The binder, an antibody Fv, covers a mostly helical surface of a TfoX C-terminal domain-containing protein: a glutamine-rich stretch, a central helix with its following loop, and an aromatic patch near the C-terminus.

Target: MGELSTLPNIGKTVEQQLNQVGIETIEQLTDIGSRGAWSRIKSIDHSACINRLYALEGAIEGIRWHNLSEEVKEELKDFYNTFK

Starting binder: VH: EVQLVESGGGLVQPGGSLRLSCAASGFTFSKFNMNWVRQAPGKGLEWVGEIRSKISGSTTHYAESVKGRFTISRDDSKNSLYLQMNSLKTEDTAVYYCARSPLPPPGSSSLSNTFDPWGQGTTVTVSS VL: DIVMTQTPLSLSVTPGQPASISCKSSQSFSNEYLLMFINWVLQKPGQSPQRLIYEVSNRDSGVPDRFSGSGSGTDFTLKISRVEAEDVGVYYCMQSLKGYTFGQGTKLEIK

Modelled complex:
Amino acid sequence: MGELSTLPNIGKTVEQQLNQVGIETIEQLTDIGSRGAWSRIKSIDHSACINRLYALEGAIEGIRWHNLSEEVKEELKDFYNTFK
Amino acid sequence: EVQLVESGGGLVQPGGSLRLSCAASGFTFSKFNMNWVRQAPGKGLEWVGEIRSKISGSTTHYAESVKGRFTISRDDSKNSLYLQMNSLKTEDTAVYYCARSPLPPPGSSSLSNTFDPWGQGTTVTVSS
Amino acid sequence: DIVMTQTPLSLSVTPGQPASISCKSSQSFSNEYLLMFINWVLQKPGQSPQRLIYEVSNRDSGVPDRFSGSGSGTDFTLKISRVEAEDVGVYYCMQSLKGYTFGQGTKLEIK
């Protein structure tokens, strides 16, 4: 149980992956951003999906990922697709 | 000190089988994705496959050239990585390296996504 | 699959002179987050491969500053500002975004 699990959308499994890739604190996650954090997770877990990217952005913004604006979701989707 | 040591290489006939081992030490083996990479005589490096960390479900992925013939496994309690090679062909003749996918230190601003360390290699010769 | 194509495949350099190795990928790595998947590996004669450059341009620990990497999109370059005898070996670019693919290797020799 760590600091990151206190954020919305972040459960034990996601926190463990963030820790594996060198992200242990809310400040570190916020500094790296959702795109950076997701990219690091993708490098160790090719099954990382777009919903995880949304979850990370929501966590940084302090909201459930369902409440992300459509504009933000669209921008994140475009980013996600560059990895295809 | 972080070390990887391969063993189990040898001479085998086409159609035969061989099992390679890689003994790991100096790090928490279960946290890391592990890989096999080979190098045919006088040729370049060719990735063979990976097995992911325990947290990532220890799933395996293979190069197309070995899919269906090679199986990667790990035993985290023994800090060991294995490569089972079946239906061997002469083109499988190579030095086989095990290699670790590194992880960044906490708070690092960058991620090295290349292999470190590599083992010394073990030689497999497939010949009639 | 992503193909990595190196040129030249062989390079013979007088000590003290610069060297440049090109690597082209069949797929674009066009944003900063994709660059973590482009790396360079060195294999010295009779040795196992070793890490050299990661994330396009970051030198691994112990790599002299005469080595530099650059590039984006499909074009990546490794440069050695002044080649020394200890730099002989085979240099591979690699990608780790979709499986792992190495370039063919560039053999660097001293003449």

Structures and binding outcomes here are all predictions drawn from modeled interfaces, not measurements. Numbering runs sequentially along each chain instead of following an antibody scheme.

What does heavy-chain I55V+S101F+L111Y do to the starting design?

Prediction: It is expected to help, and becomes the running best. In CDR-H2, valine keeps target Q20 and adds Q16. In CDR-H3, phenylalanine rests against target S43 and I44, where serine had no steady partner, while tyrosine trades leucine's contact with target R40 for a hydrogen bond to S43. Wider coverage may explain the gain, though no single mutation can be credited.

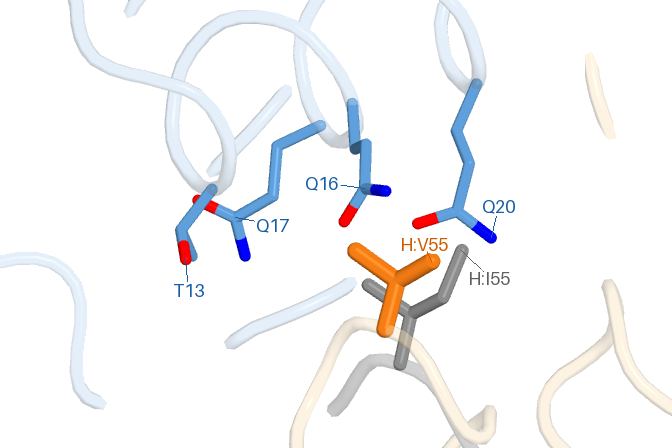
Heavy-chain I55V beside target Q16 and Q20, with the old side chain gray, the new one orange and target residues blue. The close-ups each come from a single predicted structure, whose polar contacts are dashed; the text goes by what most predictions agree on, which may be fewer bonds.

How does trimming CDR-H3 side chains with heavy-chain P105A+S108G fare?

Prediction: The pair is predicted to be harmful. Alanine grazes target G22 as proline did, and glycine preserves the backbone hydrogen bond to target R40. These contacts do not explain the loss; a more flexible loop might.

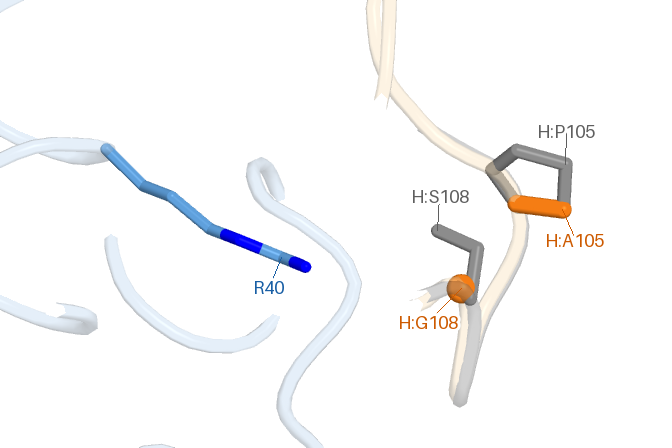
Heavy-chain P105A+S108G with target R40.

What about heavy-chain P102T+T114Y with light-chain G99L?

Prediction: This trial is expected to hurt. Neither CDR-H3 position has a steady target contact before or after, and the CDR-L3 leucine, like glycine, only brushes target H46. Heavy-chain N113 even gains a hydrogen bond to target S43, leaving the result unexplained.

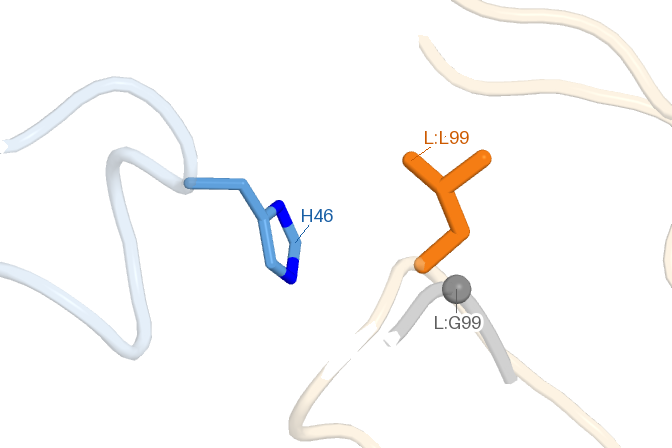
Light-chain G99L with target H46.

Suppose two side chains grow, through heavy-chain S108T and light-chain L34Y?

Prediction: Together they are predicted to be very harmful. The backbone hydrogen bond to target R40 survives, and the CDR-L1 tyrosine lies against target T82 and F83 as leucine did. With the partners unchanged, crowding is only a guess.

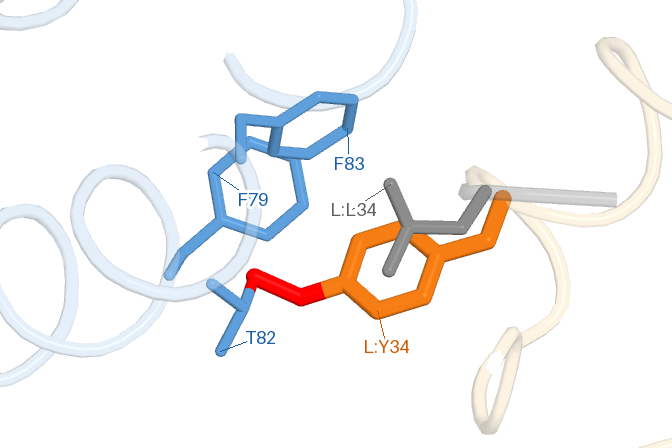
Light-chain L34Y beside target F79, T82 and F83.

What follows from heavy-chain S53T+S56F with light-chain L97Y?

Prediction: The combination is expected to hurt badly. In CDR-H2, threonine keeps a hydrogen bond to target Q20 and adds packing, while phenylalanine covers target Q17, Q20, I44 and D45, which serine only skimmed. The CDR-L3 tyrosine retains target F83. However, heavy-chain K31 loses its backbone bond to target Q20, and heavy-chain N33 switches from target I44 to Q20, suggesting that added bulk disturbs a polar network.

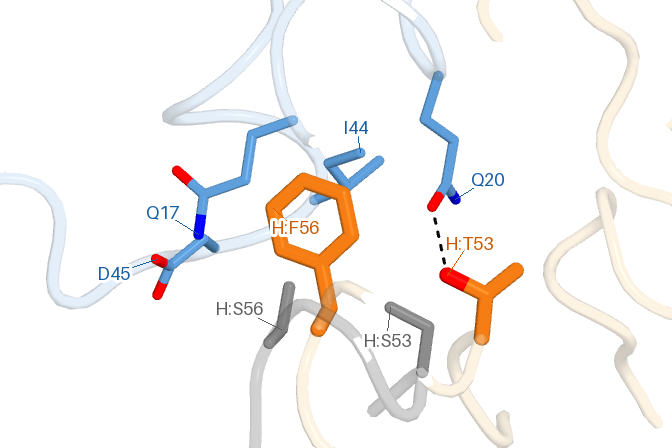
Heavy-chain S53T+S56F with target Q17, Q20, I44 and D45.

How does CDR-L1 respond to light-chain Y33M+M36F+F37W?

Prediction: These mutations are predicted to be very harmful. The original tyrosine meets target R35, G36 and F79, the methionine S39 and R40, and the phenylalanine S43 and F83. The variant cannot be placed reliably on the target, so its contacts are unknown.

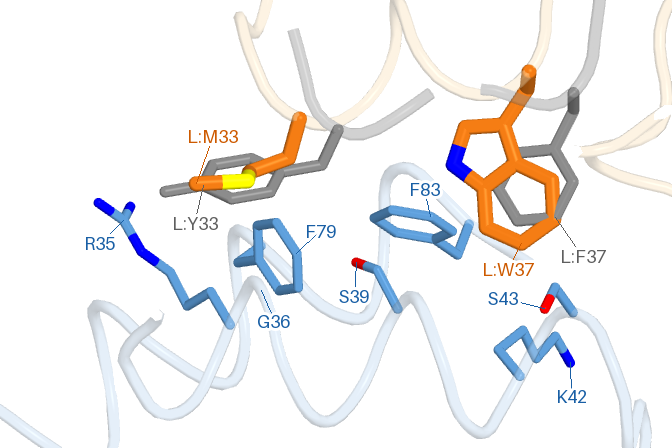
Light-chain Y33M+F37W with target R35, S43, F79 and F83.

Where does heavy-chain R52T+P102T lead?

Prediction: It is predicted to be helpful and is carried forward. The CDR-H2 arginine gives up a salt bridge to target D45 and a hydrogen bond to H46, and its replacement scarcely reaches target I44. Heavy-chain E50 now bonds to target H46, and heavy-chain S56 settles against target D45, so the shorter side chain may make room for its neighbors. Heavy-chain position 102 still lacks a steady contact, but could contribute indirectly.

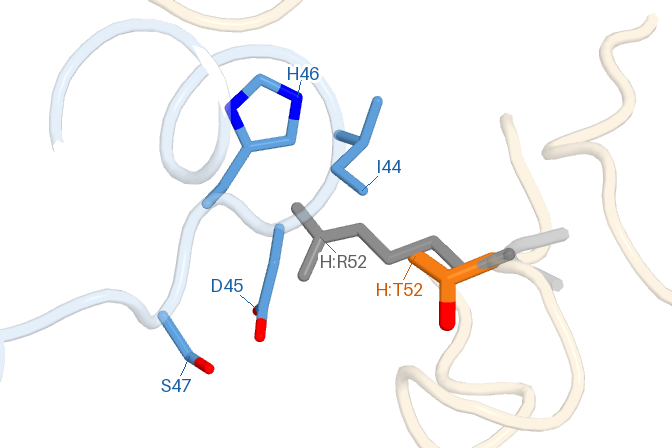
Heavy-chain R52T near target I44, D45 and H46.

What happens with heavy-chain L103H and light-chain Y33E+L34T?

Prediction: They are expected to hurt considerably. Histidine firms up CDR-H3 contact with target Q20, but glutamate keeps only target R35 and F79, dropping tyrosine's G36 and F83. Threonine loses leucine's hold on target T82 and F83, and light-chain N31 loses its bond to T82. Reduced nonpolar coverage of the aromatic patch is a plausible cause.

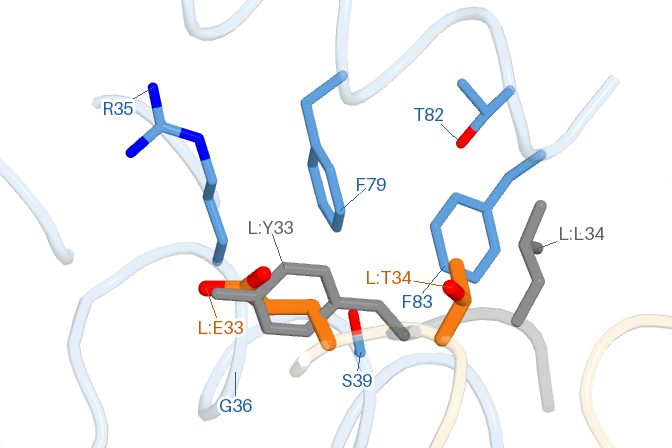
Light-chain Y33E+L34T with target R35, F79, T82 and F83.

And if heavy-chain F101I accompanies light-chain G99L?

Prediction: This pair is expected to help, and joins the running best. Isoleucine surrenders the ring's contacts with target S43 and I44, but heavy-chain N113 now rests on target S43 and bonds to its backbone. Leucine reaches target H46, where glycine had no steady contact. The same G99L appeared in a losing trial, so its value may depend on its surroundings.

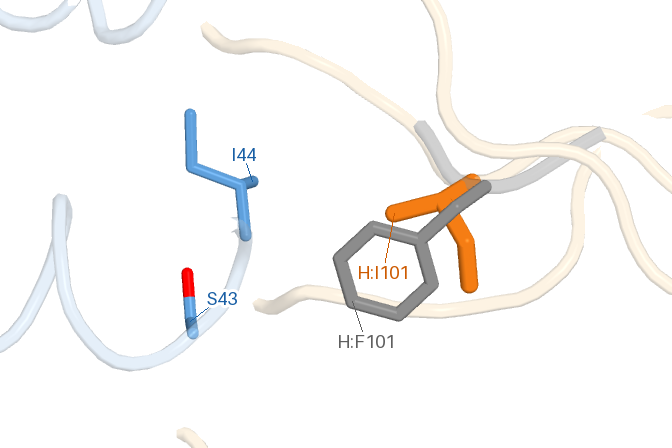
Heavy-chain F101I with target S43 and I44.

What comes of heavy-chain L103F with light-chain Y33E?

Prediction: The pairing is predicted to be very harmful. Phenylalanine extends leucine's contact with target Q20 to V21 and I44. Glutamate stays against target R35 and F79 while exchanging G36 for S39, and light-chain Q27 loses its bond to target K84. No salt bridge to R35 appears, so the charge seems a poor substitute for tyrosine's ring.

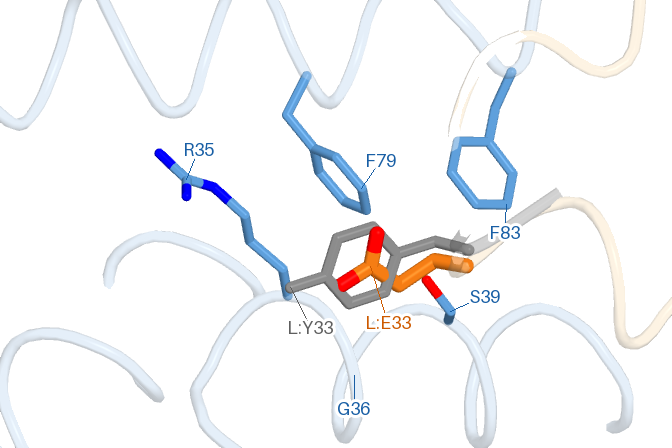
Light-chain Y33E beside target R35, S39 and F79.

How do the smaller residues of heavy-chain S56G and light-chain Y33N compare?

Prediction: Jointly they are expected to hurt. Glycine loses serine's hydrogen bond to target Q17 and most contact with D45. Asparagine holds target F79 but lets go of R35 and G36. Either loss could matter.

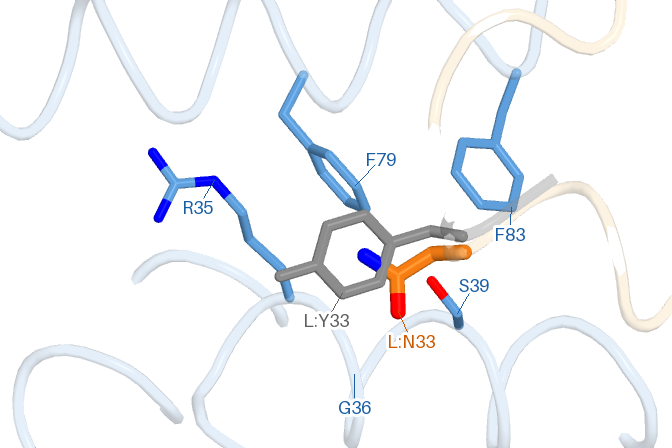
Light-chain Y33N with target R35, G36 and F79.

What if aromatics enter through heavy-chain V55Y and light-chain Q27W?

Prediction: They are predicted to be harmless but no improvement, so the running best stands. Tyrosine keeps target Q16 and Q20, with a backbone hydrogen bond replacing valine's packing against Q17. Tryptophan retains the bond to the target K84 backbone and spreads over T82, F83 and K84. Lost packing, of light-chain K98 on target K84 and light-chain L99 on target H46, may offset this.

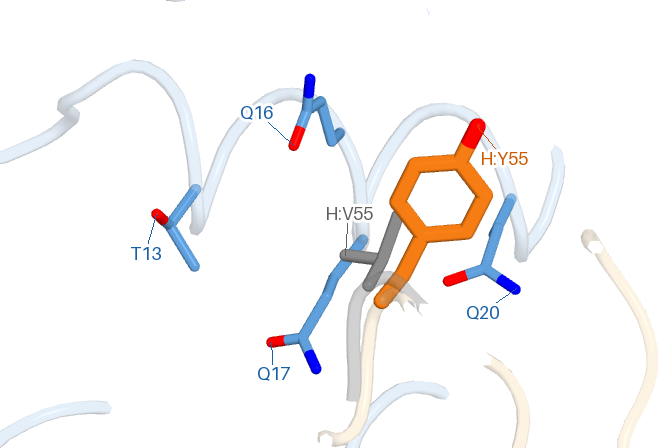
Heavy-chain V55Y beside target Q16, Q17 and Q20.

What do the beta-branched residues of heavy-chain P106I+S108T and light-chain L34I bring?

Prediction: This set is expected to hurt greatly. The light-chain isoleucine keeps target T82 and F83, but the heavy-chain one leaves proline's partner, target E24, for G22, I23, I32 and R40. Threonine loses both of serine's bonds to target R40, and heavy-chain G107 loses its backbone bond to target G22. CDR-H3 appears to slip from its anchors.

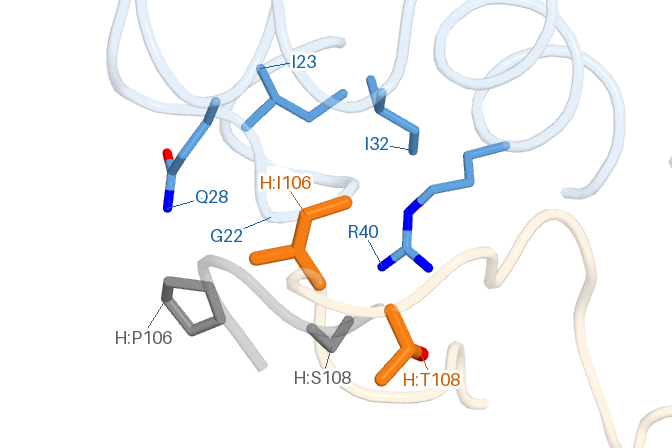
Heavy-chain P106I+S108T with target G22, I32 and R40, the old binder overlaid on the new pose.

How does CDR-H3 take to heavy-chain P104I+P105W+S108V?

Prediction: The trio is predicted to be harmful. Isoleucine loses proline's contact with target V21, while tryptophan covers target Q20, V21 and G22. Valine adds target D31 and I32 but, lacking a hydroxyl, keeps only the backbone bond to R40. Neighboring loop contacts with target E24 and the G22 backbone disappear, suggesting that loop shape outweighs extra hydrophobic surface.

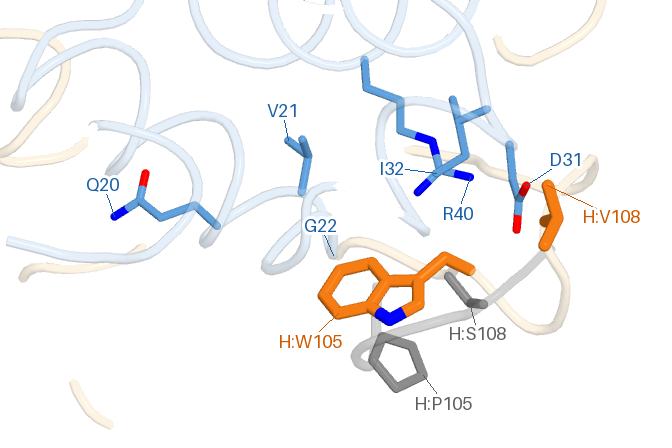
Heavy-chain P105W+S108V with target V21, I32 and R40, the old binder overlaid on the new pose.

What is the effect of heavy-chain G107F+S110G?

Prediction: It is expected to hurt. Phenylalanine loses glycine's backbone-to-backbone bond with target G22 and merely brushes Q28, while heavy-chain position 110 stays marginal to target R40. The original glycine may permit a turn that phenylalanine resists.

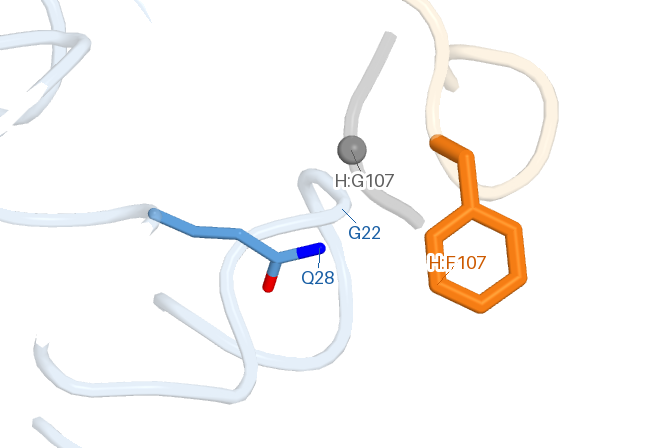
Heavy-chain G107F with target G22 and Q28.

The overall best design carries heavy-chain R52T+I55V+S101I+P102T+L111Y and light-chain G99L, and is predicted to bind far better than the start, with a confidently modeled interface.

Final binder: VH: EVQLVESGGGLVQPGGSLRLSCAASGFTFSKFNMNWVRQAPGKGLEWVGEITSKVSGSTTHYAESVKGRFTISRDDSKNSLYLQMNSLKTEDTAVYYCARITLPPPGSSSYSNTFDPWGQGTTVTVSS VL: DIVMTQTPLSLSVTPGQPASISCKSSQSFSNEYLLMFINWVLQKPGQSPQRLIYEVSNRDSGVPDRFSGSGSGTDFTLKISRVEAEDVGVYYCMQSLKLYTFGQGTKLEIK

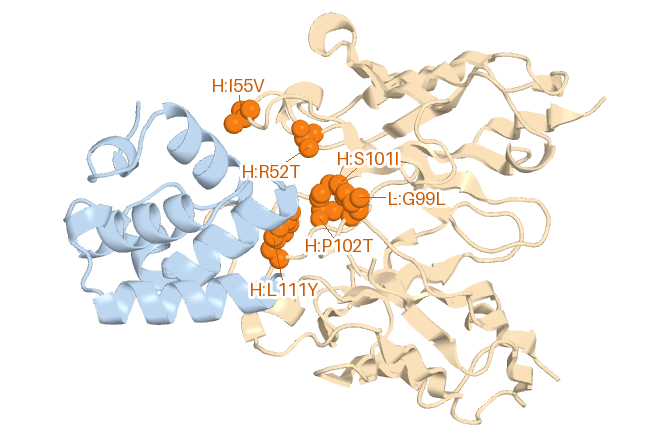
The final complex, with the target pale blue, the binder pale orange and side chains differing from the start as orange spheres.

What, then, does this target want? The predictions favor aromatic and nonpolar cover at its C-terminal patch, with light-chain Y33 against target R35, G36 and F79, and light-chain L34 against target T82 and F83. They also favor a proline-rich CDR-H3 in which heavy-chain G107 and S108 hydrogen-bond to target G22 and R40. Every trial replacing one of these four binder residues fares worse, although each includes other mutations.

Around target Q17, Q20, D45 and H46, the predictions favor compact heavy-chain T52 and S56, a hydrogen bond from heavy-chain E50 and nonpolar contact from light-chain L99, while heavy-chain position 55 appears to tolerate valine or tyrosine. They disfavor polar substitutes for light-chain Y33, and bulk that adds contacts at the cost of established backbone hydrogen bonds.